Swapping side chains on a minibinder for a TolB N-terminal domain-containing protein

The target is a TolB N-terminal domain-containing protein from the Bacteroidota/Chlorobiota group, possibly just one domain of it. Its site is largely helical, with some loops and strands, and mixes many acidic side chains with hydrophobic and basic ones.

Target sequence: MKYRIWAIVIFYFFTQFAYSQIRVAVIPFQNIDGNMDLNIWSYTLQDTIAKALQEQDIEEKHFRIIPQDSIDLIVAESNLDPNNPQYASDMWETIKLLNAERIITGNFDTKANRILLNVYIYDIKTKLYDPVNCAKDIFKTQEKLLESIPFIVKKLLPALKK

The binder has 70 residues, forming an acidic tail and three helices.

Starting binder sequence: QEEEEDEDDDDGFDPEAERQILARRSDPEYMAQVHRDTVAEFIAEGTPRGRYRAQQARRHYQAYLARQAQ

Backbone model:
């Protein structure tokens, strides 16, 4: 009797470890430009990238995107402001509440009537971004910016599957 | 030298377009319309997330108005 209970407990522990996945938070993107006419992009990029990444691993075999509602609520309660010049340093206090292993975010600015967008994936323990799996210097009009989402996903995915 | 580039937008630098962007950002009526459209979009979601984002947009607009009053 005792060994059968132990066998059930041991089997339960093995099933818990056999399904290890990377927990990923996609947070609002920083508006370096600072003009409020672009502020909607902080959230549009967050939402679209999170959705596109999740579509690459629907069964959550390799990674899981933390629900955006949870992220946005904690961001709002912490007064973390993607329009603030200190966003990149301020975000670390907020994101430690998210129980994430990887953070996806970036920044955008305006140059020559286009959006200059950078997308990074950070390790929460080291606070360093992955210099290979990032999407730098995307340069698009607002009308065409979302056409870059497949390219962004292609650059980020390798950091999420191993 | 060939890269995985997103090469759709190569209009080059246009000084007239840049000047028009800066002029619009100095126009209080344009910025008020941007604010109203942004809030309307977030509220239209009909979710707690949309309401929080609308609240943030209102804070940003109030900060803009405060700067204009100086």
């Amino acid at each position: 009797m005792k060994y059968r209970i132990w066998a059930i407990v041991i089997f339960y522990f093995f099933t818990q470890f056999a399904y290890s996945q990377i927990r990923v938070a996609v947070i609002p993107f920083q508006n370096i430009d600072g003009n409020m006419d672009l502020n909607i992009w902080s959230y549009t990029l967050q939402d679209t990238i999170a959705k596109a990444l999740q579509e690459q691993d629907i069964e959550e075999k390799h990674f899981r995107i933390i629900p955006q509602d949870s992220i946005d609520l904690i961001v709002a309660e912490s007064n973390l402001d993607p329009n603030n010049p200190q966003y990149a340093s301020d975000m670390w206090e907020t994101i430690k509440l998210l129980n994430a292993e990887r953070i996806i975010t970036g920044n955008f600015d305006t140059k020559a009537n286009r959006i200059l967008l950078n997308v990074y994936i950070y390790d929460i323990k080291t606070k360093l971004y992955d210099p290979v799996n990032c999407a730098k210097d995307i340069f698009k009009t607002q009308e065409k910016l979302l056409e870059s989402i497949p390219f962004i996903v292609k650059k980020l995915l390798p950091a999420l599957k191993k | 030298q060939e890269e995985e580039e997103d090469e759709d937008d190569d209009d080059g630098f246009d000084p007239e377009a840049e000047r028009q962007i800066l002029a619009r950002r100095s126009d209080p009526e344009y910025m008020a319309q941007v604010h109203r459209d942004t809030v309307a979009e977030f509220i239209a979601e009909g979710t707690p997330r949309g309401r929080y984002r609308a609240q943030q947009a209102r804070r940003h607009y109030q900060a803009y108005l405060a700067r204009q009053a100086q």

All structures and binding effects here are computed, not measured, and may be mistaken. Every swap is in the binder, and each variant is built from and compared with the best design so far, called the template.

Introduce E18F+R25Y+R59G and what you get is a predicted decline in binding. In the template, E18 grazes target A112 and N113, R25 forms salt bridges with target D33 and D37, and R59 hydrogen-bonds to target N79. The variant cannot be placed reliably. Removing positive charge beside aspartates is a plausible cost, but the swaps cannot be judged separately.

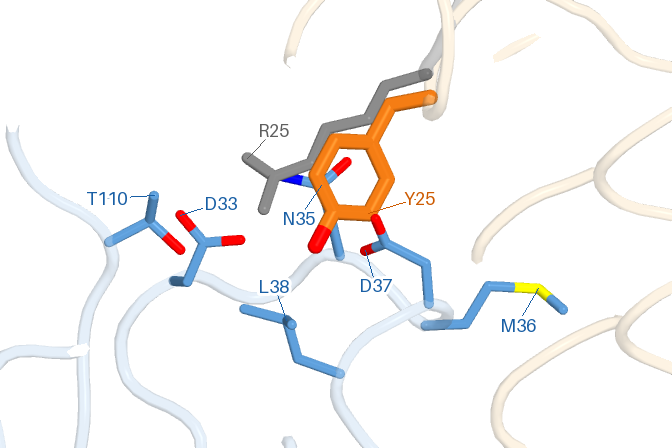
R25Y near target D33, N35 and D37, laid onto the template's pose, with the old side chain gray, the new one orange and target residues blue. The close-ups each come from a single predicted structure, whose polar contacts are dashed; the description keeps to bonds found in a majority of the models.

The D6E variant is predicted to bind the target about as well, and the template stays. Tail residue D6 pairs with target K140 and hydrogen-bonds to target S148. Glutamate keeps the charge, which may explain the tie, though the variant's placement is uncertain.

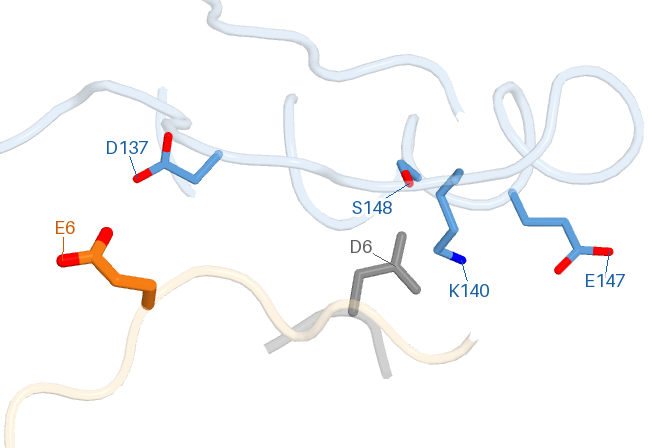
D6E near target K140 and S148, laid onto the template's pose.

With the template as the baseline, E18L+R25N lowers predicted affinity. No trustworthy pose emerges. E18 has little contact to lose, whereas a short, neutral asparagine cannot reproduce the salt bridges from R25 to target D33 and D37, so suspicion falls on position 25.

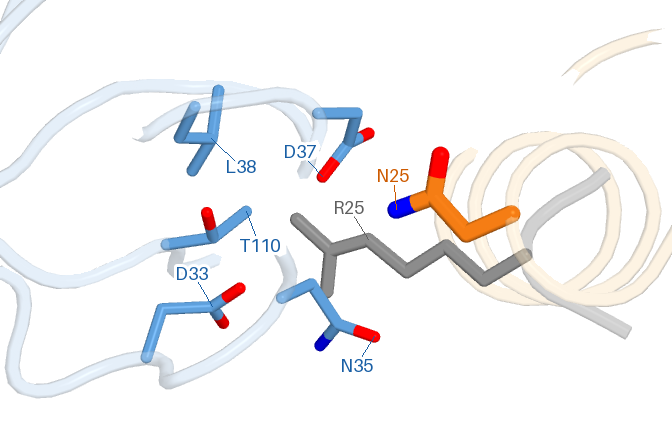
R25N near target D33, N35 and D37, laid onto the template's pose.

D10E is computed to be neutral for binding and is not kept. D10, in the tail, only brushes target R114, and the glutamate's position is unresolved. A similar acid at a marginal contact probably changes little.

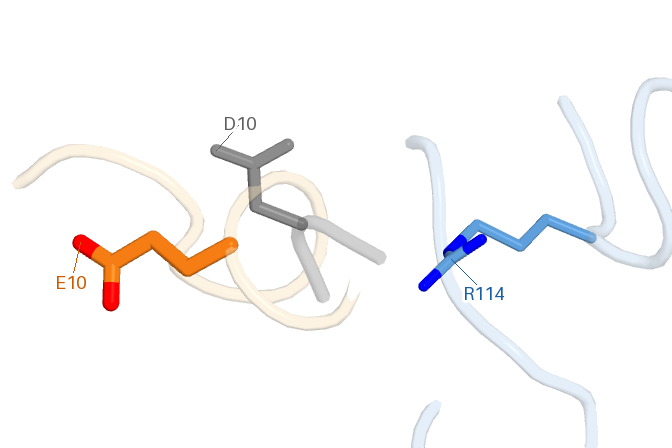
D10E beside target R114.

The T38D variant, modelled in complex with the target, is seemingly a stronger binder and becomes the template. T38, in helix 2, has no consistent partner, while the aspartate rests against target I40. Binder R59 meanwhile loses its hydrogen bond to target N79. An acid beside a hydrophobic residue is no obvious match, so the contacts leave this gain unexplained.

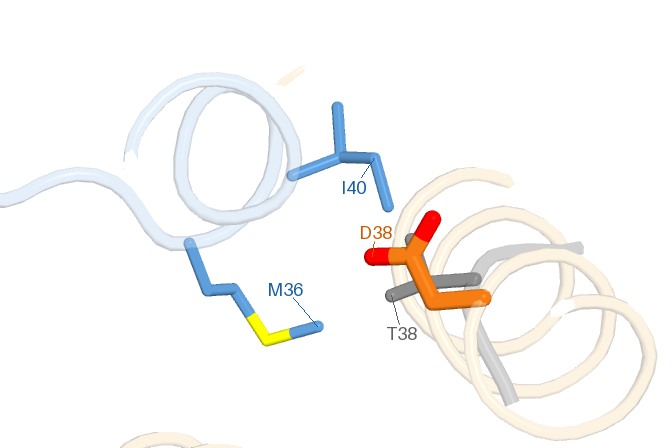
T38D beside target M36 and I40.

Introduce D8A+D10R+R53N and predicted binding falls steeply, with no dependable pose. In the tail, D8 lies against target F139, and position 10 now brings a positive charge to where the aspartate brushed target R114. The likelier loss is R53 in helix 3, which leans on target Y43, hydrogen-bonds to Q46 and forms salt bridges with D47 and D72. Asparagine has neither the reach nor the charge for that.

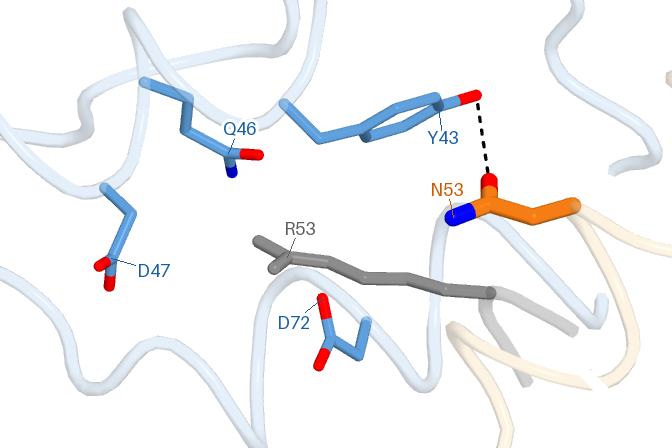
R53N among target Y43, Q46, D47 and D72.

The Y61S variant is predicted to bind the target far worse. Y61, in helix 3, sits against target M36, and with serine the complex is no longer modelled convincingly. This lone swap shows that the tyrosine matters to the prediction, probably because its ring covers the hydrophobic methionine as a small polar group cannot.

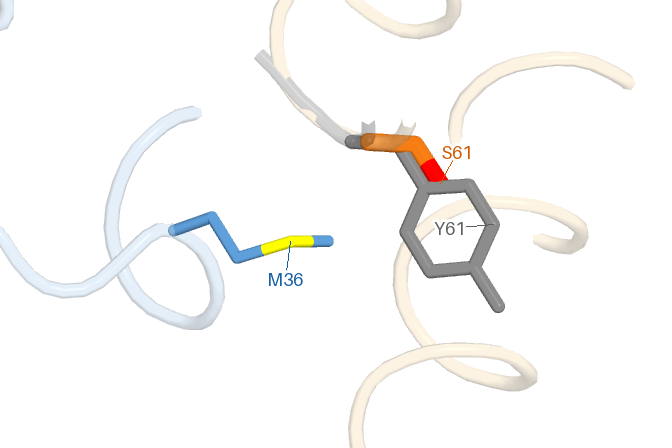
Y61S beside target M36, laid onto the template's pose.

Relative to the template, I21Q+Q56I raises predicted affinity, and both swaps are carried forward. In helix 1, I21 rests on target N113, while the glutamine only skims D37, N113 and Q142. In helix 3, Q56 hydrogen-bonds to target Y43 and the L80 backbone, while isoleucine sits loosely near Y43, L80 and D81. Binder R59 regains its bond to target N79, and binder H60 loses one to target N39. Isoleucine may suit these partly hydrophobic surroundings, but the contacts do not clearly account for the gain.

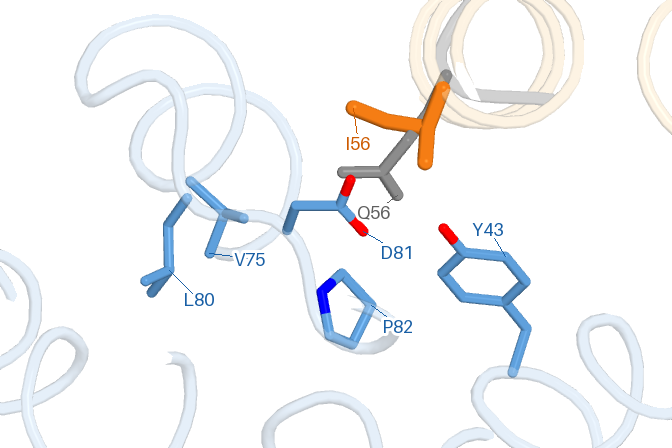
Q56I among target Y43, V75, L80 and D81.

R25F+V34I+E41F is computed to be strongly unfavorable for binding, and the variant finds no credible placement. R25 again gives up its salt bridges to target D33 and D37. In helix 2, V34 also touches target D37, and E41 grazes target I40. Trading charge for hydrophobic bulk around an aspartate probably hurts, although any of these swaps could contribute.

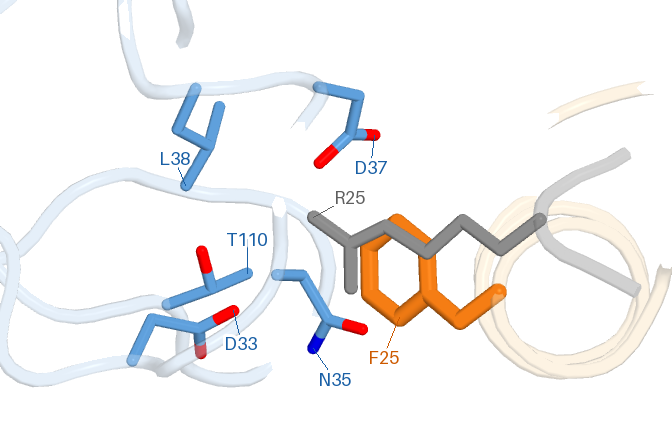
R25F near target D33, N35 and D37.

The E41R+R53S variant is seemingly a much weaker binder in the model, with its pose left undetermined. E41 has only a faint contact with target I40, whereas serine cannot span the network that R53 makes with target Y43, Q46, D47 and D72. An arginine added at position 41 evidently does not compensate.

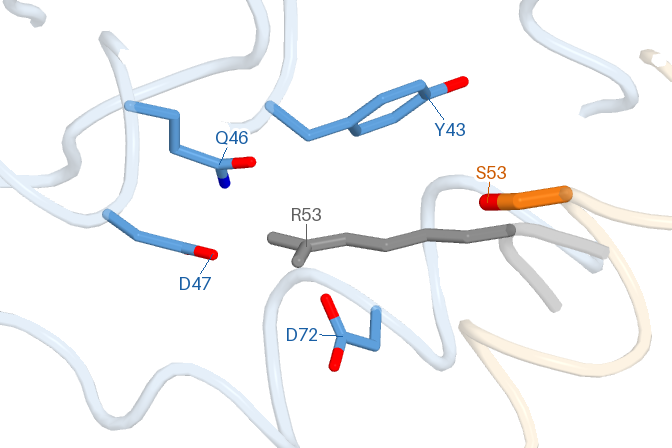
R53S among target Y43, Q46, D47 and D72.

Introduce E2Y+A17N and the prediction is a decline in binding. Tail residue E2 lightly touches target K154, and the tyrosine finds no lasting partner. In helix 1, asparagine fits against target N113 more closely than A17 does. Binder Q21 also gains a hydrogen bond to target N113, and binder P48 meets target L73. These added contacts do not explain a loss, though removing an acid near a lysine might contribute.

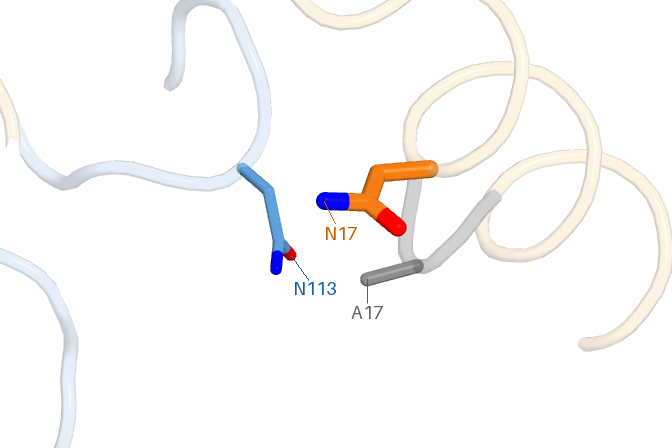
A17N beside target N113.

The Y52M variant is expected to bind the target worse. Y52, in helix 3, covers target V75 and A76 and hydrogen-bonds to the L80 backbone. Methionine lies against target D72 and L73 instead. Binder H60 loses its hold on target D81 and N83, while the tail gains contacts with target F139, T141 and K144. The cost may come from this wider rearrangement as much as from losing the ring.

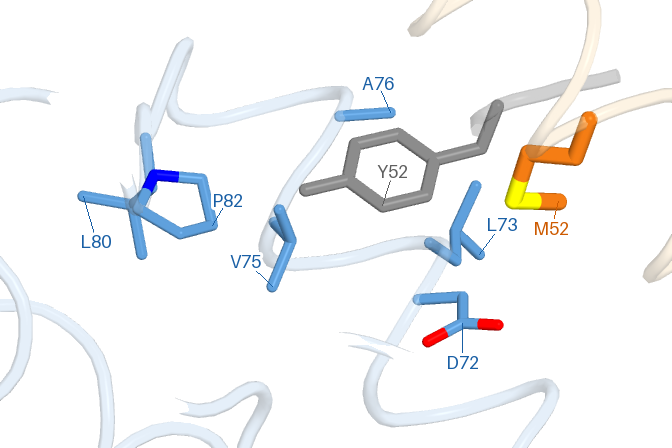
Y52M among target D72, L73, V75, A76 and L80.

Against the template, D11Y+E18L lowers predicted affinity. Tail residue D11 hydrogen-bonds to target T141 and pairs with K144, whereas the tyrosine merely brushes target R114. Leucine at position 18 settles against target N113, which the glutamate only grazes. The lost charge pair seems the likelier cause, though neither swap is tested alone.

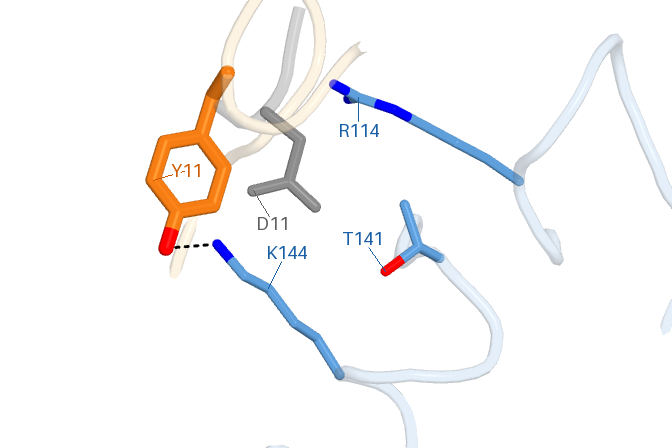
D11Y near target R114, T141 and K144.

D9Y+R53I is predicted to be highly unfavorable for binding. In the tail, tyrosine lies against target F139 more fully than D9 does. Isoleucine at position 53 keeps the contact with target Y43 but loses the bonds to Q46, D47 and D72. New hydrogen bonds from binder R49 to target Q46 and from binder Y52 to the target's V75 backbone do not rescue it. Hydrophobic contact alone is apparently insufficient at position 53.

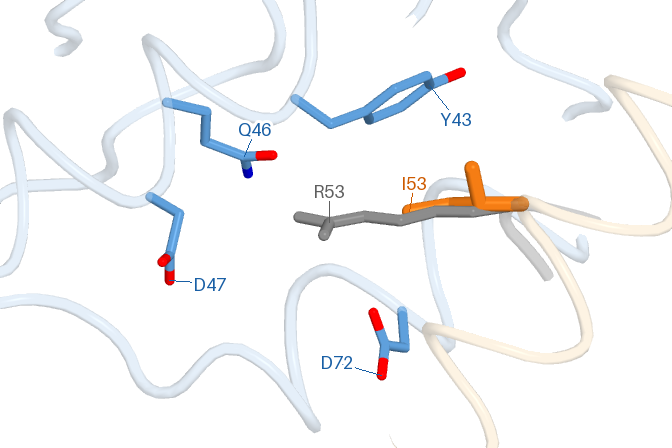
R53I among target Y43, Q46, D47 and D72.

The R49S+H60Q variant, modelled with the target, appears to bind more strongly and becomes the template. Both swaps are in helix 3. R49 forms salt bridges with target D47 and D69, while serine nestles against D69 and D72, hydrogen-bonding to D69 through its backbone and also to D72. Glutamine keeps the H60 hydrogen bond to target D81 and adds one to N39, though it leaves N83. Binder P48, Y52 and R53 gain contacts with target D69, L73 and D72 respectively, while Y52 releases target V75 and L80. The small serine may let the helix sit closer, but the credit belongs to the pair.

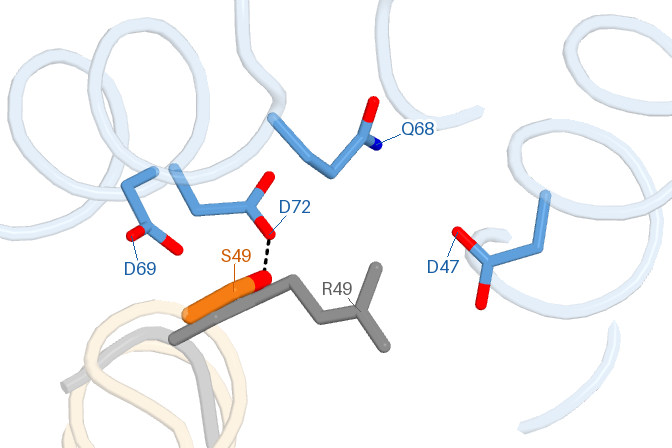
R49S near target D47, D69 and D72.

Introduce D10E+Q60N and what you get is no shift in predicted binding, so the template stays. The backbone hydrogen bond from D10 to target R114 disappears, and binder E45 comes close to the like-charged target D47. Asparagine preserves the Q60 hydrogen bonds to target N39 and D81, suggesting that either amide can serve.

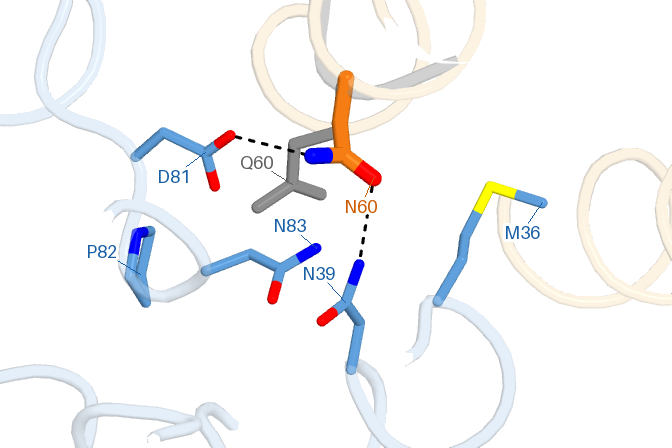
Q60N near target N39 and D81.

The F13Y+M31I+Y52A variant is predicted to bind the target better, and all three swaps are kept. Y13, in the tail, retains the phenylalanine's contact with target A112, and I31, in helix 2, retains the methionine's contact with target M36. Position 52 goes from touching target D72, L73 and A76 to touching D72 alone. Less contact does not explain a gain, but the ring is evidently dispensable here. Unlike in the Y52M template, its bond to target L80 is already gone.

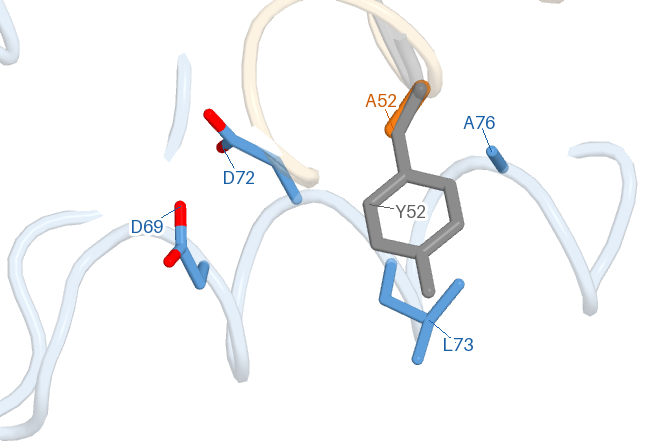
Y52A near target D72, L73 and A76.

With the template as the baseline, R25E+Q60V sharply lowers predicted affinity and leaves no reliable pose. Glutamate puts a negative charge where R25 pairs with target D37, and valine's side chain cannot make the Q60 hydrogen bonds to target N39 and D81. Either change could be costly.

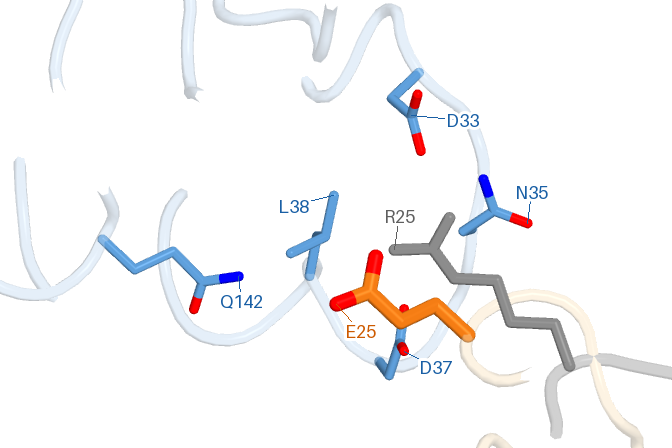
R25E near target D33, N35 and D37, laid onto the template's pose.

The best design overall carries F13Y+I21Q+M31I+T38D+R49S+Y52A+Q56I+H60Q. It is predicted to bind far better than the start, and its interface is modelled with confidence.

Final binder sequence: QEEEEDEDDDDGYDPEAERQQLARRSDPEYIAQVHRDDVAEFIAEGTPSGRARAQIARRQYQAYLARQAQ

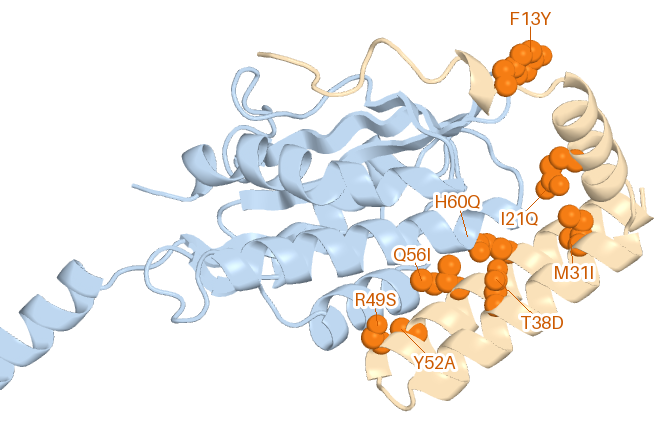
The whole final complex, with the target pale blue, the binder pale orange and side chains that differ from the start as orange spheres.

The predictions favor a binder with arginine at position 53, facing target Y43, Q46, D47 and D72, and at position 25, facing target D37. Every variant replacing either fares worse, although always alongside other swaps. They also favor hydrophobic cover for target M36, most clearly from binder Y61, joined by I31 and Y64. Binder F42 similarly covers target I40 and Y43, but is untested.

Along helix 3, the favored combination has small residues at 49 and 52 against target D69 and D72, isoleucine at 56 against target V75 and A76, and an amide at 60 for target N39 and D81. Aspartate is preferred to threonine at binder position 38, for unclear reasons. The tail tolerates exchanging one acid for another, while variants that remove its acids do worse, always with other swaps present. The changes to avoid are stripping positive charge from 25 or 53, shrinking Y61 to serine, and adding hydrophobic bulk at the expense of a salt bridge.